Client: My binder covers a mostly helical surface of phage tail assembly chaperone G from Bacillaceae, where hydrophobic side chains lie among charged ones.

The target is: MIKLTLRNPETGKNNTYTETFVSSRHLREVVEFGTKTEKGELNEVEQLDEMITIVASAFSSENVTYDSILDGLSSNKLNETLDGIMTQILGGSDEDDESGKQKAEHTKSH

The starting minibinder, 75 residues long, is: SREERIEEALRALALKAYKFFRDVRRGEITREEAEEVYEFLRRNAERIIRESGSEENREIAREILELAERVYARA

Structure prediction before any mutation:
Amino acid sequence: MIKLTLRNPETGKNNTYTETFVSSRHLREVVEFGTKTEKGELNEVEQLDEMITIVASAFSSENVTYDSILDGLSSNKLNETLDGIMTQILGGSDEDDESGKQKAEHTKSH
Amino acid sequence: SREERIEEALRALALKAYKFFRDVRRGEITREEAEEVYEFLRRNAERIIRESGSEENREIAREILELAERVYARA
């Protein structure tokens, strides 16, 4: 499951979006982002843009867009939030790792 | 089904590869740990490339392998 909360700048109200199914296409997009970054093909702005694009494409809601992500997340939490969702697209969570040290060891041996 | 099990393994492998990418960029992994993670990723990605009946899943495994190789070279 992936989950994103965005502040609507027009109403000041938070909206939470979830997806329970994330296709294999999104797995590929996240891995390819890592490869492009390691190849030096993306500057910092391009890395951020790619992350936003991948995240927006993972949600079915038309309300999750490039603009709504930029407008709905505080600038100091944007990168951390996007990175967390990239991890969720792959079926993981930092919270799951903290609660399950046994699972962290098991995941390491995957 | 066998391919469903491969898809579950592929998702877990992609997660481990992405975390490996993050850990190396953040300096949060030792060279010994990086070697262990790389060998795990390589063995399992190569297995999926050989065994999957899905070209898309094989392509994803190849991309995972490339990411792992590039990240390991930086470690």

Consultant: Binder helices 1 and 3 cover the target's helical stretches around L27 to K39 and D83 to L90. All structures and outcomes here are computed, with each substitution's effect inferred from a modelled interface rather than measured. Each step is compared with the reference, the best design so far.

Client: Take binder substitutions Y18V and E66S. Y18 packs against target V30, M86, L90 and D83, also hydrogen-bonding to D83, and E66 touches target T35.

Consultant: Predicted affinity is far lower, and no reliable pose emerges. Losing the large ring probably empties a hydrophobic patch, though E66S may contribute.

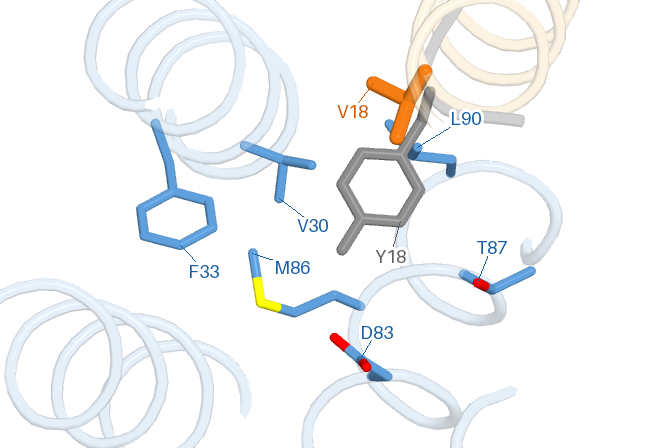
Y18V near target V30, D83, M86 and L90, with the old side chain gray, the new one orange and target residues blue. The close-ups each come from a single predicted structure, whose polar contacts are dashed; the discussion ignores those that don't recur across predictions.

Client: What about L15F with K19H? L15 rests on target L90 and G92, while K19 grazes T87.

Consultant: The pair is predicted to bind worse. F15 contacts target T87, L90 and G91, and H19 remains peripheral. The ring may fit this spot less well than leucine.

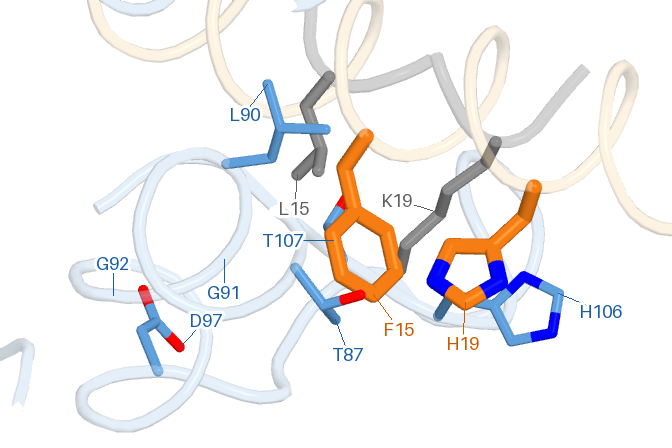
L15F and K19H near target T87, L90, G91 and G92.

Client: And R11Q with E63I? R11 touches target L27 and L90 and hydrogen-bonds to the V22 and I89 backbones. E63 touches target V31, bonds to T35 and sits against E32.

Consultant: Predicted affinity is higher, making this the reference. Q11 keeps the packing and hydrogen-bonds to target L90's backbone. I63 packs against target R28, V31 and E32, with a backbone hydrogen bond to T35. Removing the repulsion between two glutamates plausibly helps, but either substitution could be responsible.

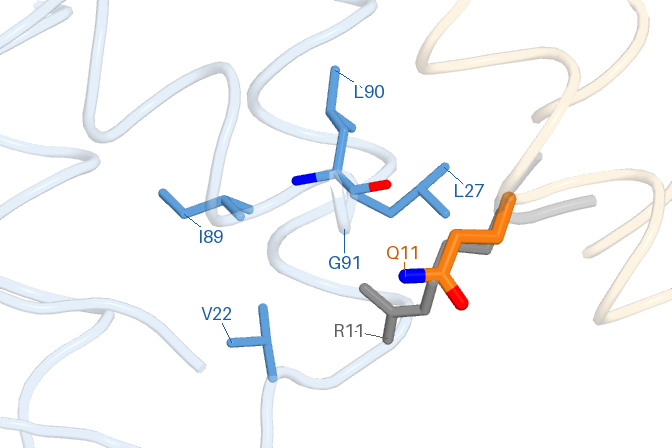
R11Q near target V22, L27, I89 and L90.

Client: Suppose I63L and L67A, where I63 has those contacts and L67 lies on target G34 and T35.

Consultant: That is predicted to bind more weakly. L63 retains only target V31, and A67 only T35. A different branching pattern and a shorter side chain probably leave this helix less well covered.

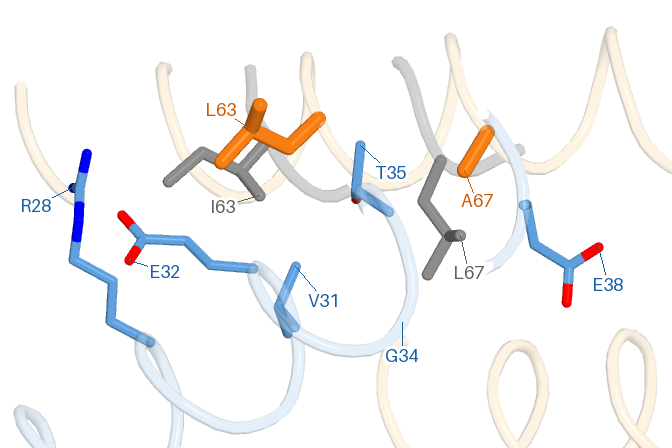
I63L and L67A near target R28, V31, G34 and T35.

Client: How do Q11M and R25Y fare? Q11 has its hold on target L27 and L90, and R25 brushes T37, E38 and Q47.

Consultant: Predicted affinity is much lower, with no dependable pose. Methionine cannot replace glutamine's side-chain hydrogen bond, and tyrosine adds a bulky ring, but the cause is unresolved.

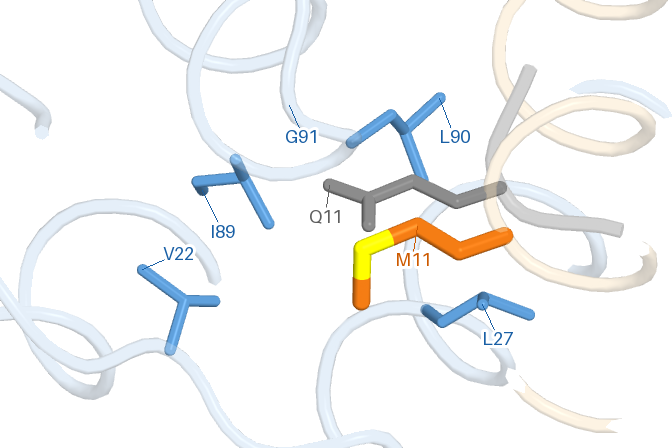
Q11M near target L27, I89 and L90.

Client: Consider A14V with R22Q. A14 touches target L27, and R22 forms a salt bridge with D83 and a hydrogen bond with T87.

Consultant: This design is predicted to bind worse. V14 contacts target V31 and L90 instead, and Q22 hardly reaches its partners. The lost charge pair may matter, as may valine's extra bulk.

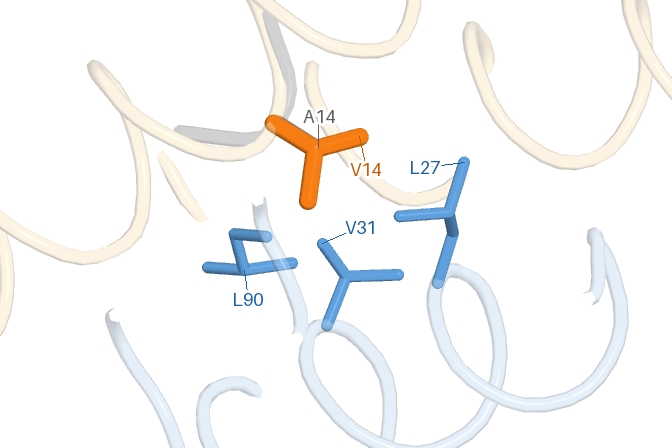
A14V near target L27, V31 and L90.

Client: What if R22F replaces those same bonds, alongside I60L? I60 packs against target L27 and R28.

Consultant: Predicted affinity is lower. F22 merely rests on target D83, and L60 keeps only R28. Binder Y18 and R26 also lose their bonds to D83, suggesting that this acid wants polar partners.

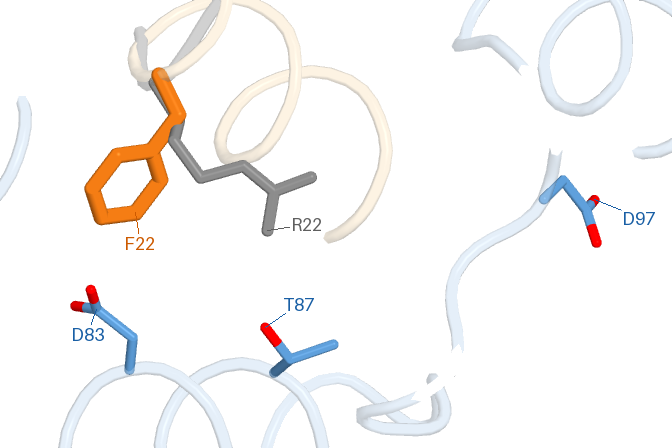
R22F near target D83 and T87.

Client: Now F21T and I63V. F21 lies across target G34, T37 and E38, and I63 across R28, V31 and E32.

Consultant: They are predicted to bind far more weakly. T21 keeps only target E38, while V63 loses R28 and the T35 bond. Both side chains shrink, probably leaving gaps along one target helix.

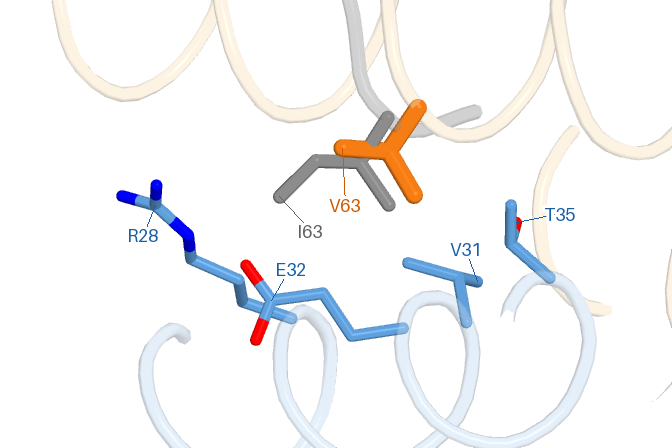
I63V near target R28, V31, E32 and T35.

Client: What happens with L15Y and Y18S? L15 touches target L90 and G92, and Y18 covers V30, M86 and L90 while bonding to D83.

Consultant: Predicted affinity is much lower. Y15 keeps leucine's partners, but S18 scarcely reaches target L90. As with valine, a small residue at binder position 18 probably cannot fill the patch.

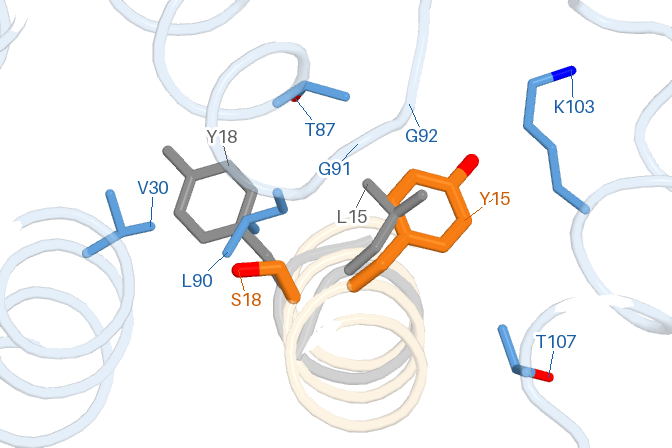
L15Y and Y18S near target V30, L90 and G92.

Client: And Q11N with K19I? Q11 touches target L27 and bonds to L90's backbone, while K19 in this reference pairs with target D97.

Consultant: The result is predicted to bind worse. N11 keeps only target L27, and I19 has no stable partner. The shorter amide seems unable to reach the backbone, and isoleucine cannot form a salt bridge.

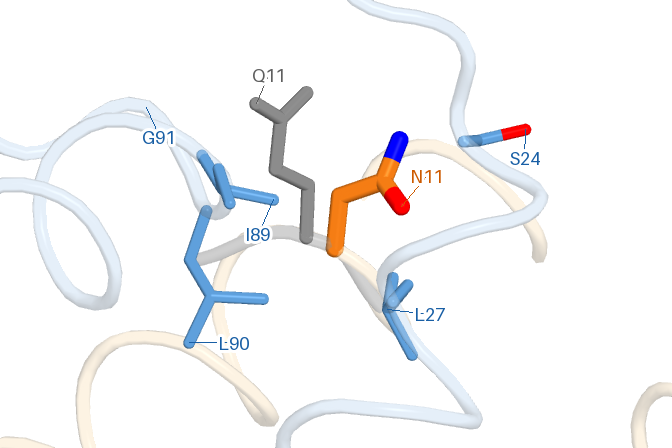
Q11N near target L27 and L90.

Client: Take E56N and I63R. E56 has no lasting target contact, and I63 covers target R28, V31 and E32.

Consultant: Predicted affinity is lower. N56 gains a hydrogen bond to target S24 and R63 a salt bridge with E32, but R63 leaves V31 and sits near the positive R28. Either charge at binder position 63 apparently meets a repelling neighbour.

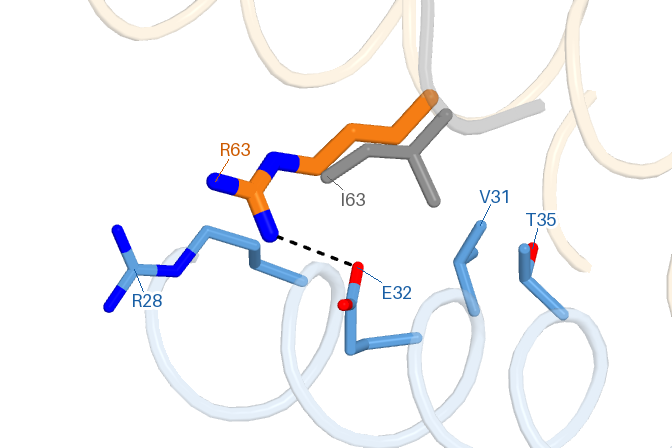
I63R near target R28, V31 and E32.

Client: What about L15P with R74K? L15 sits on target L90 and G92, and R74 forms a salt bridge with E38.

Consultant: This pair is predicted to bind far worse. K74 preserves the bridge, while P15 loses target G92 and binder Q11 no longer packs against L90. Proline disrupts helical hydrogen bonding, so it is the likelier cause.

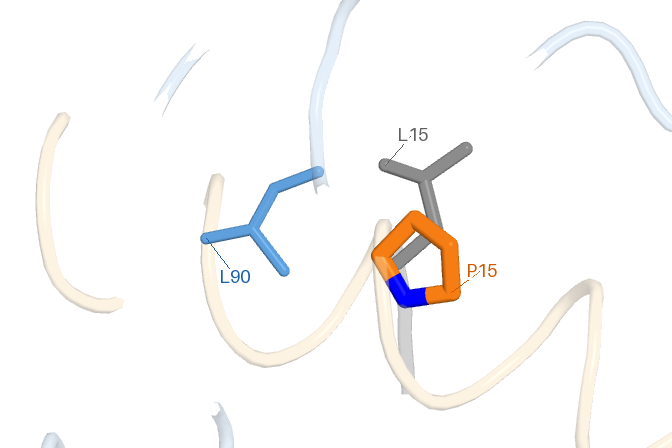
L15P near target L90, with the old binder overlaid on the new pose.

Client: Consider K19R and N57T. K19 pairs with target D97, and N57 has no consistent target partner.

Consultant: The design is predicted to bind more tightly and becomes the reference, retaining R11Q and E63I. R19 forms a salt bridge with target D96, and binder R25 gains a hydrogen bond to target Q47. Arginine may suit this acidic stretch, though T57, still without a partner, could act indirectly.

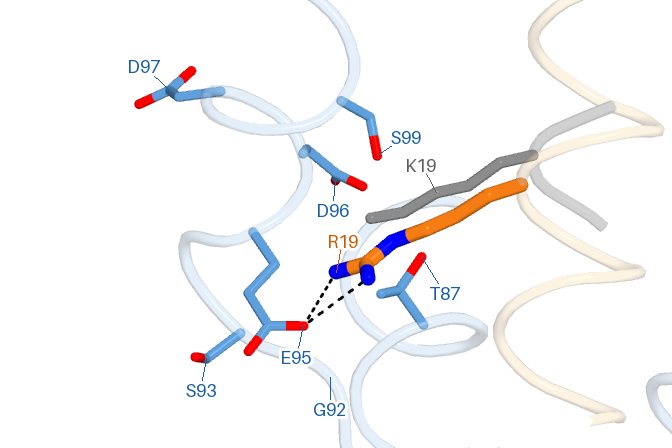
K19R near target D96 and D97.

Client: How about E33K and V71T? Binder E33, on helix 2, makes no regular target contact, and V71 touches target E38.

Consultant: Predicted affinity is essentially unchanged, so the reference stays. K33 finds no partner and T71 only skims target E38, suggesting that this packing contributes little.

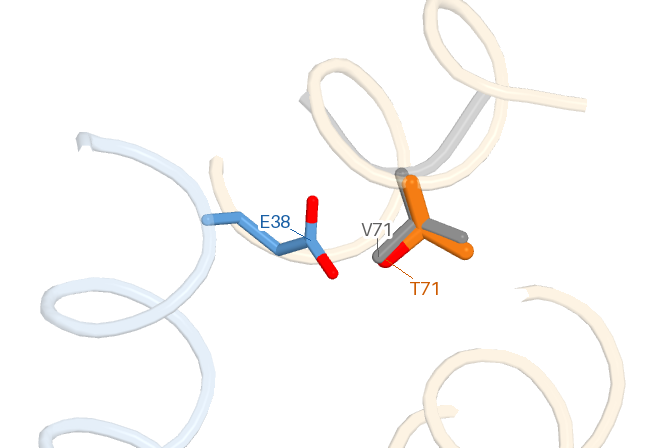
V71T near target E38.

Client: And F21V with D23L? F21 now spans target F33, G34, T37 and E38, while D23 has no settled contact.

Consultant: They are predicted to bind more weakly. V21 hardly touches target E38, and L23 gains nothing. Like threonine, valine is probably too small to cover the surface over glycine.

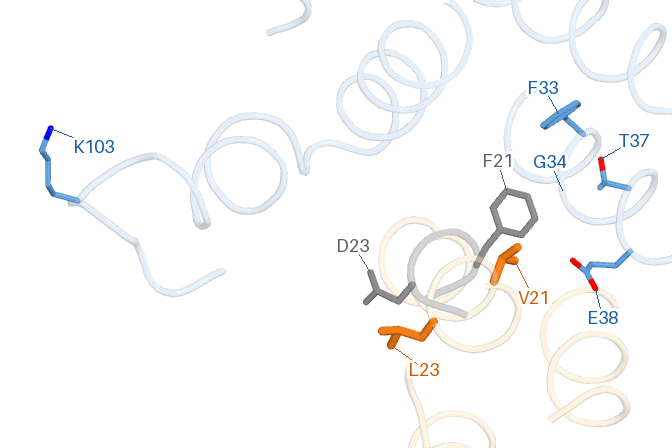
F21V and D23L near target F33, G34, T37 and E38.

Client: Suppose A14S with I63V. A14 meets target L27, and I63 meets R28, V31, E32 and T35.

Consultant: Predicted affinity is far lower. S14 still touches target L27, but V63 again loses R28 and the T35 bond, and binder Q11 loses its bond to target L90. Valine may be too short, and serine too polar beside leucine.

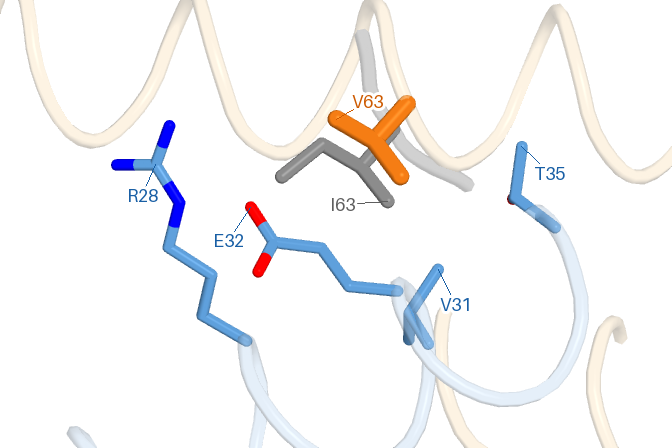
I63V near target R28, V31, E32 and T35.

Client: What of E28R and V71N? Binder E28 lies in a loop without a steady target contact, and V71 touches target E38.

Consultant: That is predicted to bind worse. The new arginine finds no partner, N71 still touches target E38, and binder R25 loses target Q47. These contacts do not clearly explain the drop.

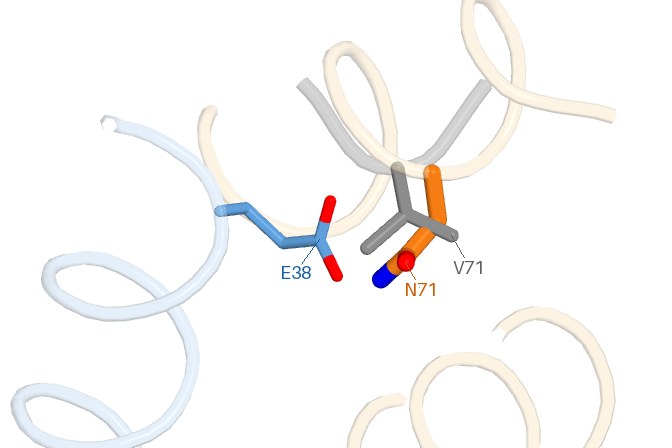
V71N near target E38.

Client: And E33H with E36S? Neither glutamate, both on binder helix 2, contacts the target consistently.

Consultant: Predicted affinity is about the same. Neither replacement gains a lasting contact, which fits helix 2 lying outside the interface.

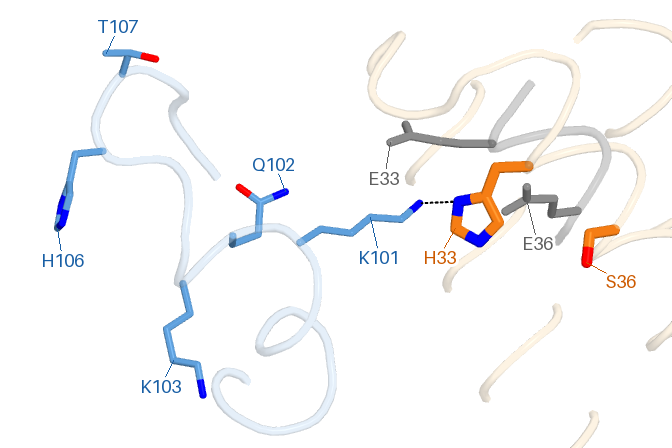
E33H and E36S with target K101, K103 and H106.

Client: Which design is best overall?

Consultant: The reference carrying R11Q, K19R, N57T and E63I. It is predicted to bind better than the start, with a confidently modelled interface.

Its sequence is: SREERIEEALQALALKAYRFFRDVRRGEITREEAEEVYEFLRRNAERIIRESGSEETREIARIILELAERVYARA

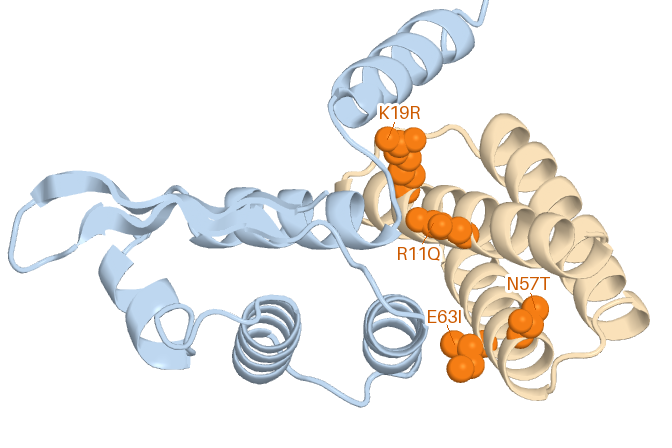
The final complex, target pale blue and binder pale orange, with side chains that differ from the start as orange spheres.

Client: So what does this target want from a binder?

Consultant: Substitutions came in pairs, so individual preferences are inferences. The predictions favor aromatic binder residues Y18, over target V30, M86 and L90, and F21, over target F33 to E38. They favor binder A14 beside target L27, L15 against L90, and I60, I63 and L67 along target R28 to T35, with position 63 uncharged.

Around that packing, they favor binder Q11 reaching target L90's backbone, R19 and R22 facing target D96 and D83, and a positive residue at binder position 74 for target E38. They disfavor small residues at binder positions 18 and 21, proline in helix 1, and leucine, valine or a charge at 63. The positions tried on helix 2 appear tolerant.